Client: The target is an inclusion body protein from Cystobacterineae: MADTENTANVLIVVDAENLYLDYQGKFSTDSNHPVDLGEPTPYVYMFIRYDEMLSGQATDDLNIVVNTNNNIRWRITSLTGNTRFSVALNGCDILRGEGCITSPILIEPTVTVPLPSVHGNQVTVDSKQTYKDAYFQATAVNPTTTPLVYTFTFALANNDGNILSYFSWDPKITITA

The starting design is a 73-residue minibinder: MKRRLKVYKDDDGNYVYYLEIKRGKRTVVIVVYFYPDGFIEVSFYQSDDDDDYYYYQLFSDDGLFSRYVERRR

Folding the sequences together gives this model.
């Protein structure tokens, strides 16, 4: 069965409100020139399962550890659950270790959620809401000799869907055979 | 800024990550669960001088999620 190898799920949490406040006058709406958050940054917190973490849990410089043929999936959200200020991953570049993972690609599943209705004394499900979600995924293909360094760019947006700025930071991946 | 990270197992055997961040009058708590079936559950507690907020999200392979917001003051 060639379906699922292990998938390492990375959750990225951004302090979007303080990022908005602190970077007034420094924004960039050019996705090719995101604002570099530097290292360390207090605006990004990355999480992974304990057994897939080499170092940097709950920091901006997470170094995950995965085996070849494992998938890596990245999801992003803000401290307000993407309300008022939302964040979305935009693109990924490999700074060191090119060829050890496939190029991360954007995946946009359509999600359908049932909506309950009340008719008299009964609850029924007679409508639904459909929306698109988004995450990035890559596959680990070759072991690393030193940790792979990558740059993720994300967009900061307001409730109107306007992109206010692009930002980037540089975490790590370690791949074992 | 002061931070405290705790990693523990809950009664069901799930690994739980609790991150508390304090800066001035602002407190942020992030709680993350990674479930064996690939679901990720996260809760955000935020407080400052006047308001407390709670946010909740649930992620799965299909992108299914729940979102909940509560203002506590």

Where do they meet?

Consultant: The binder's strands cover a hydrophobic patch formed by the target's Leu11, Val13, Tyr45, Phe47 and Leu79, bordered by its charged Asp15, Arg73, Arg75 and Arg84. All structures and binding outcomes here are computed, not measured.

Client: What does the first round give, with histidine in place of the binder's Arg26?

Consultant: By the model, binding is about as likely as before, so the starting design stays. The salt bridge to target Asp15 disappears, suggesting that it contributes little.

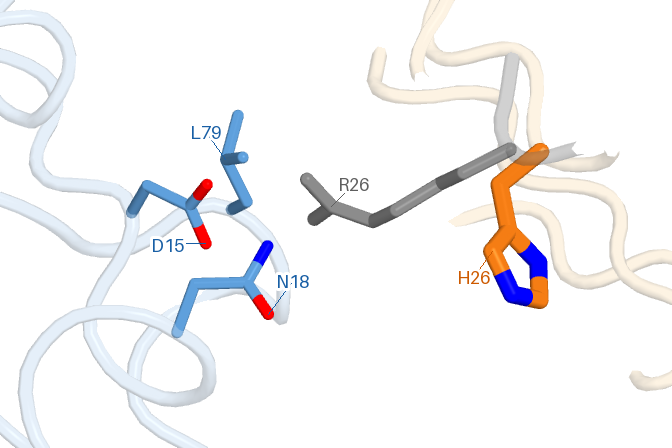
Histidine in place of Arg26 near target Asp15 and Asn18, with the old side chain gray, the new orange and target residues blue. Throughout, dashed lines are the polar contacts of just the one model drawn; the description keeps to bonds found in a majority of the models.

Client: And glutamate in place of the binder's Gln57?

Consultant: The predicted chance of binding hardly moves, and the change is dropped. Similar in shape to glutamine, glutamate keeps the hydrogen bond to target Thr77 and the contact with target Gly81.

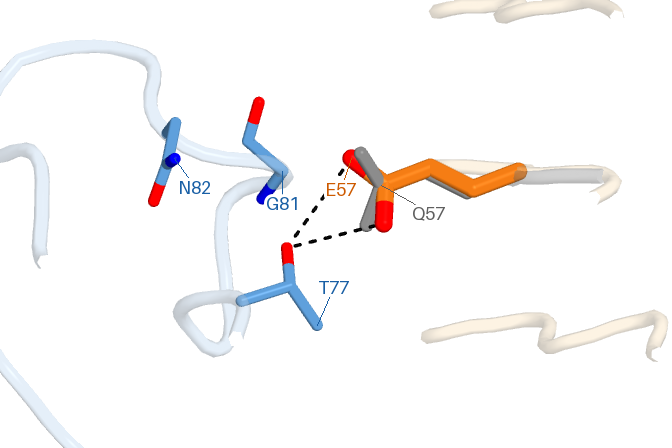
Glutamate in place of Gln57, beside target Thr77 and Gly81.

Client: What about arginine in place of both Ile30 and Ile40, and tyrosine in place of Phe44?

Consultant: That design is far less likely to bind, by the model. No reliable placement emerges, so its contacts are unknown. Ile30 lies against target Tyr45, Phe47 and Leu79, where burying a charge is plausibly costly, but any of the changes could contribute.

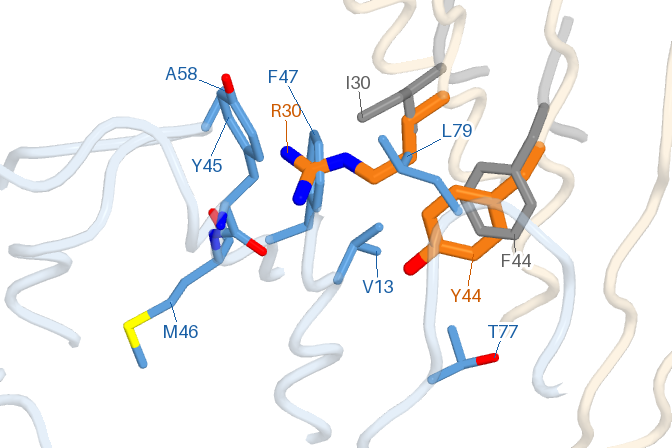
Tyrosine in place of Phe44 and arginine in place of Ile30, overlaid on the earlier pose near target Tyr45, Phe47 and Leu79.

Client: Methionine in place of Ile30, isoleucine in place of Tyr53 and arginine in place of Gly63?

Consultant: The model makes binding less likely. Met30 trades target Tyr45 for Val13, and the other new residues find no stable partner. Binder Val32, Ile40 and Phe44 each lose a contact, so the central packing may be disturbed.

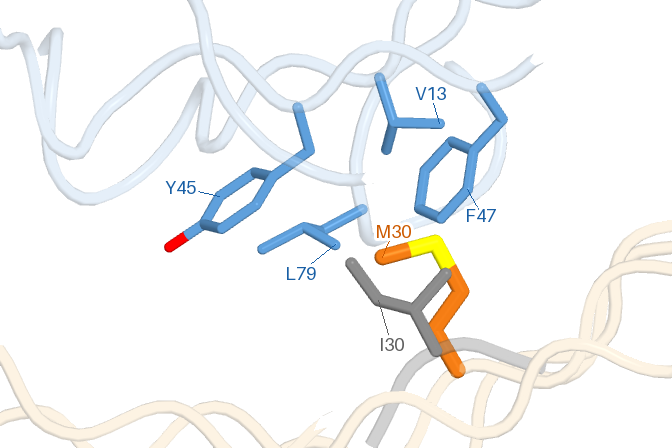
Methionine in place of Ile30, among target Val13, Tyr45, Phe47 and Leu79.

Client: Isoleucine in place of Phe44?

Consultant: This is more likely to bind, by the model, and becomes the best design so far. Phenylalanine touches target Val13, Thr77, Ser78 and Leu79; isoleucine keeps only Leu79. However, binder Tyr17 and Leu19 now reach target Phe47, and binder Leu64 makes a backbone hydrogen bond to target Asp133. The smaller side chain may let the sheet settle better.

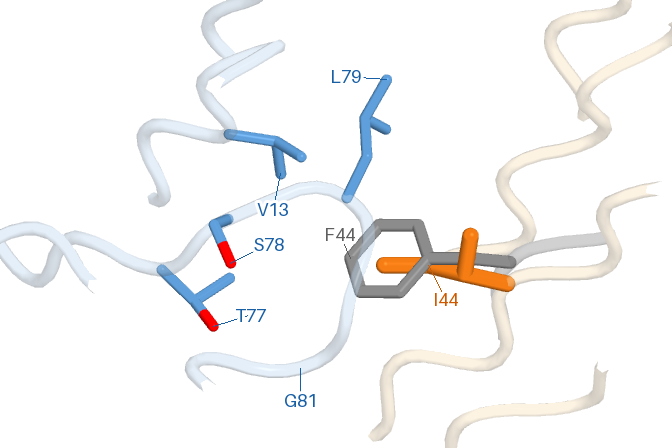
Isoleucine in place of Phe44, near target Val13, Thr77 and Leu79.

Client: Lysine in place of Arg3, arginine in place of Gln46 and tryptophan in place of Phe59?

Consultant: Predicted binding is about level with the Ile44 design, which stays. Trp59 adds target Leu11 and Thr77 to its Arg75 contact. Arg46 swaps a hydrogen bond to target Leu79 for a salt bridge to target Glu17, but sits near the like charge of target Arg84. Lys3 touches target Tyr45 instead of bonding to Ala58. Gains and losses may cancel.

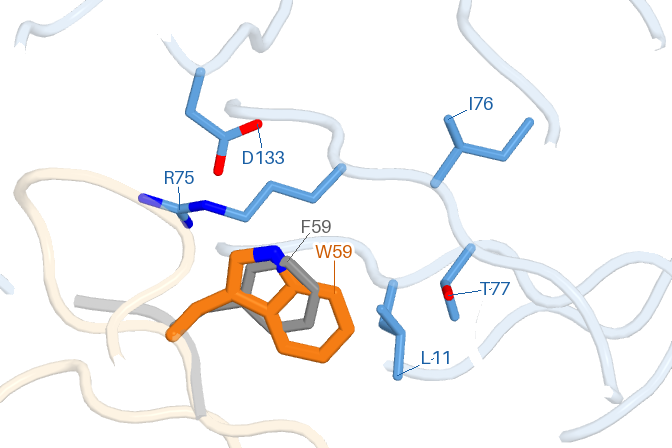
Tryptophan in place of Phe59, beside target Leu11, Arg75 and Thr77.

Client: Leucine in place of both Phe59 and Asp62, with asparagine in place of Gly63?

Consultant: Binding becomes far less likely in the model. Leu59 only grazes target Arg75, where the ring rested, while positions 62 and 63 offer little contact before or after. Binder Leu64 loses its backbone bond, perhaps because the turn needs glycine's flexibility.

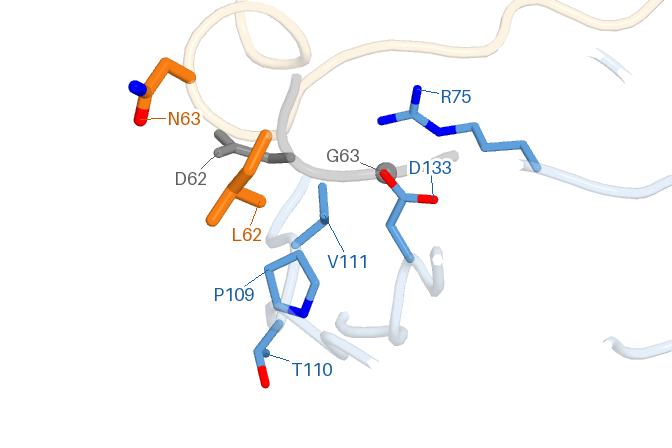
Leucine in place of Asp62 and asparagine in place of Gly63, near target Pro109, Val111 and Asp133.

Client: How about asparagine in place of Tyr55?

Consultant: The model sees little difference, so tyrosine stays. Asparagine still touches target Thr80 and hydrogen-bonds to the target's Leu79 backbone instead of its Arg84. New bonds from binder Tyr53 to target Thr80 and Thr83 may help compensate.

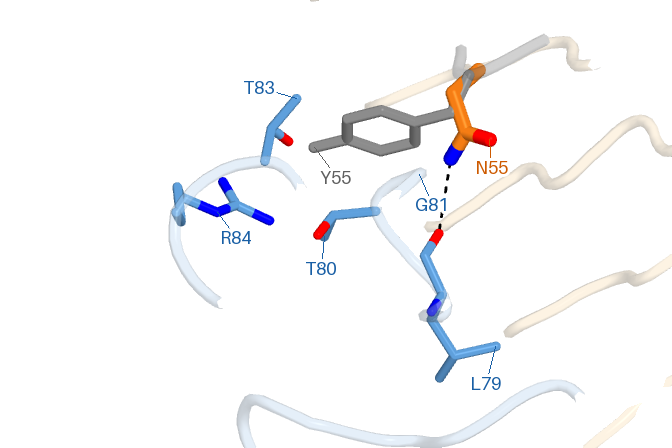
Asparagine in place of Tyr55, near target Leu79, Thr80 and Arg84.

Client: Phenylalanine in place of Tyr17, leucine in place of Ile21 and glutamine in place of Arg23?

Consultant: Together they lower the modelled likelihood of binding. Lacking a hydroxyl, Phe17 loses the hydrogen bond to the target's Tyr50 backbone. Neutral Gln23 gives up a salt bridge to target Asp15, while Leu21 still meets target Tyr45. Either polar loss might matter.

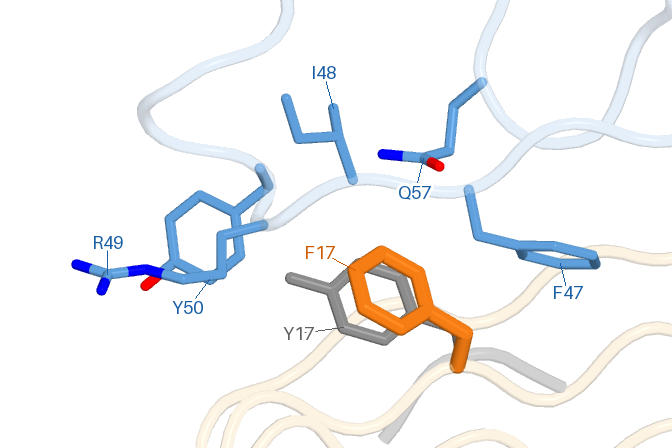
Phenylalanine in place of Tyr17, beside target Phe47, Arg49 and Tyr50.

Client: Valine in place of Arg3, methionine in place of Ile21 and phenylalanine in place of Leu64?

Consultant: By the model, this is far less likely to bind. Met21 reaches target Leu79 as well as Tyr45, but Val3 cannot bond to the target's Ala58 backbone, and position 64 loses its bond to target Asp133. Both edges of the interface may loosen.

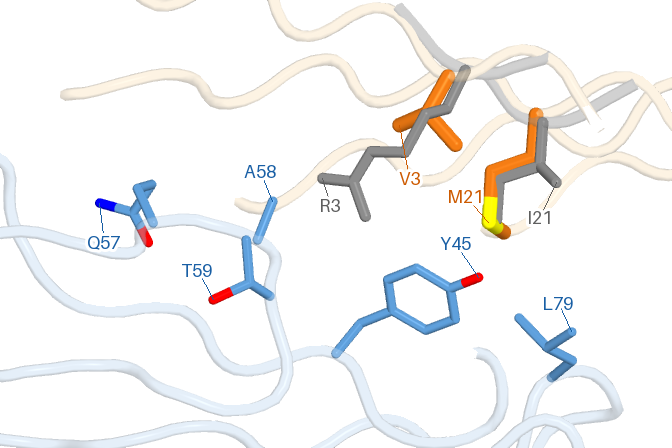
Methionine in place of Ile21 and valine in place of Arg3, near target Tyr45, Ala58 and Leu79.

Client: What comes of a round with lysine in place of Arg26?

Consultant: Binding is predicted to be about equally likely, and arginine stays. The salt bridge moves from target Asp15 to Glu17, again suggesting a tolerant position.

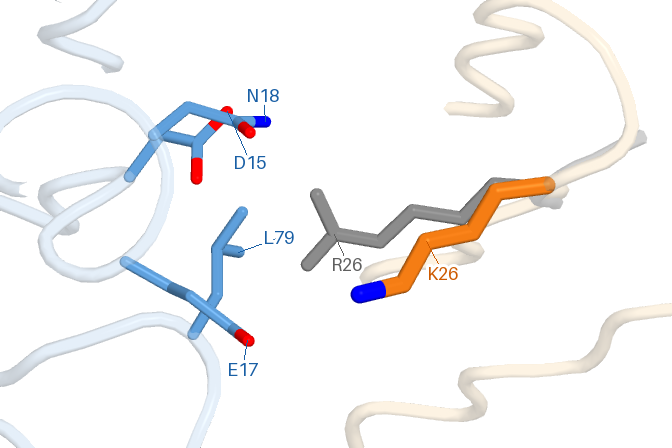
Lysine in place of Arg26, near target Asp15 and Glu17.

Client: Phenylalanine in place of both Ile44 and Tyr68, plus arginine in place of Leu64?

Consultant: The model rates this less likely to bind. Phe44 regains target Val13 and Thr77, and Phe68 picks up target Thr83, but the backbone bond to target Asp133 goes. That fits a preference for Ile44, though this round cannot separate the changes.

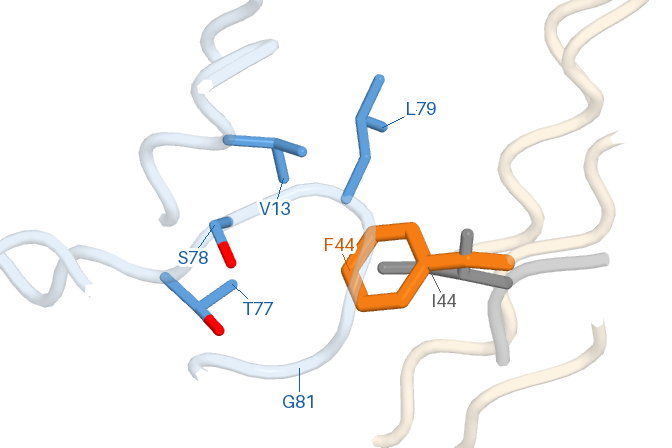
Phenylalanine in place of Ile44, near target Val13, Thr77 and Leu79.

Client: Tyrosine in place of Val42, threonine in place of the binder's Gln57 and leucine in place of Asp62?

Consultant: The predicted chance of binding falls sharply. Tyr42 keeps target Leu11 and adds Thr77, while Thr57 and Leu62 have no lasting contacts. Binder Asp61 loses its salt bridge to target Arg73, and binder Leu64 its backbone bond. A bulky ring at 42 may push neighbouring strands away.

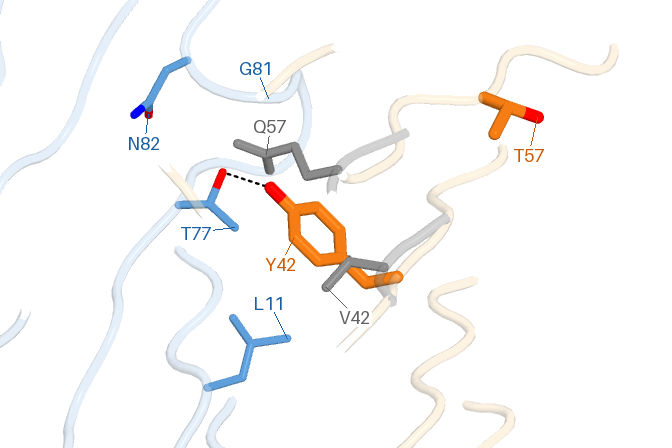
Tyrosine in place of Val42 and threonine in place of Gln57, near target Leu11, Thr77 and Gly81.

Client: Tyrosine in place of Ile21, glycine in place of Phe34 and tryptophan in place of Tyr55?

Consultant: Far less likely to bind, the model says, and the binder shifts position. Glycine removes a ring that covered target Asn9, Phe47, Ile48 and Arg49, plausibly an anchor. Trp55 loses the hydrogen bond to target Arg84, although Tyr21 gains one to target Asp15.

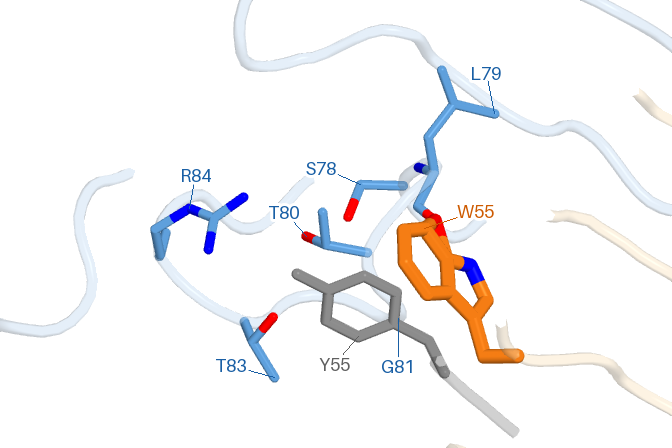
Tryptophan in place of Tyr55, near target Leu79, Thr80 and Arg84.

Client: Tyrosine in place of Asp52, glutamate in place of Tyr53 and valine in place of Phe65?

Consultant: Binding is more likely by the model, so all three join Ile44 in the best design so far. Position 53, previously unengaged, forms a salt bridge with target Arg84. Tyr52 has no steady partner and Val65 only brushes the target, so charge pairing is a plausible but unproven cause.

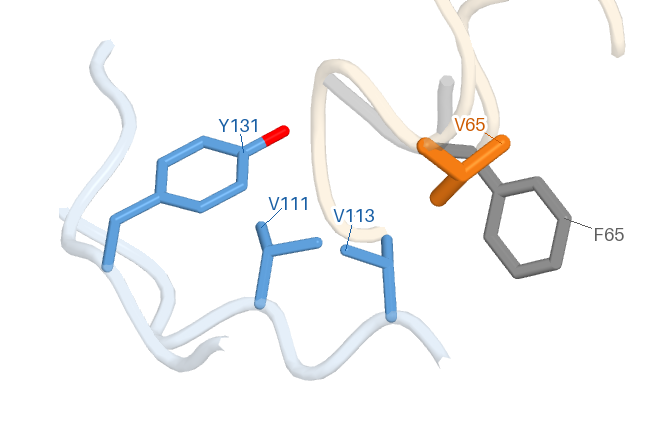
Valine in place of Phe65, near target Val111, Val113 and Tyr131.

Client: Valine in place of Tyr17, leucine in place of the binder's Gln57 and tryptophan in place of Phe59?

Consultant: The model finds this more likely to bind than the best design so far, and all three are kept. Trp59 again spans target Leu11, Arg75 and Thr77. Val17 retains the target's Phe47 and Gln57, and Leu57 its Gly81, but both shed hydrogen bonds, which therefore seem dispensable here. Binder Tyr15 gains one to target Asp51. Tryptophan also appeared in a round with no gain, so it cannot take sole credit.

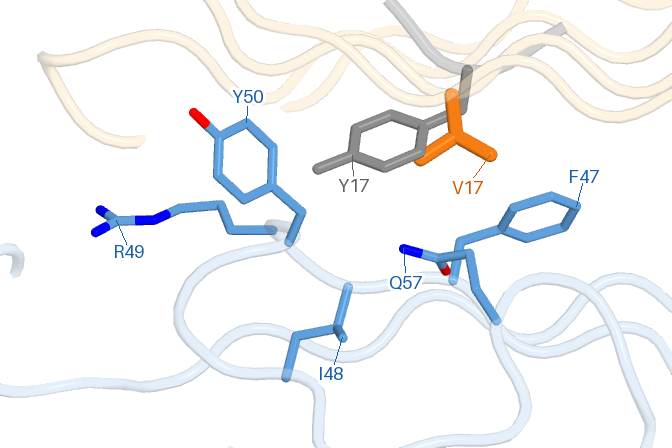
Valine in place of Tyr17, near target Phe47, Tyr50 and Gln57.

Client: Which design is best overall?

Consultant: The one carrying Val17, Ile44, Tyr52, Glu53, Leu57, Trp59 and Val65. By the model, it is far more likely to bind than the start, with a confidently predicted interface: MKRRLKVYKDDDGNYVVYLEIKRGKRTVVIVVYFYPDGFIEVSIYQSDDDDYEYYYLLWSDDGLVSRYVERRR

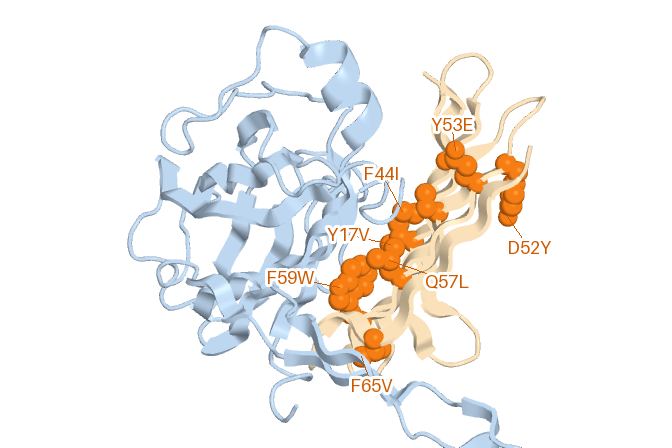
The final complex, with the target pale blue, the binder pale orange and side chains that differ from the start as orange spheres.

Client: So what does this target want from a binder?

Consultant: The predictions favor a hydrophobic sheet face: binder Leu19, Ile30, Val32 and Val42 over the central patch, with aromatic Phe34 alongside. Isoleucine rather than phenylalanine at 44 is the only gain traced to a single change. In combinations, they favor a broad ring at 59, aliphatic residues at 17 and 57, and an acid at 53 facing target Arg84. Around the rim, binder Arg3, Arg23, Asp61 and the Leu64 backbone supply polar links, while position 26 is tolerant.

The things to avoid are inferred from grouped changes: charge at 30 or 40, bulk at 42, removing the ring at 34, and altering binder residues 62 to 64.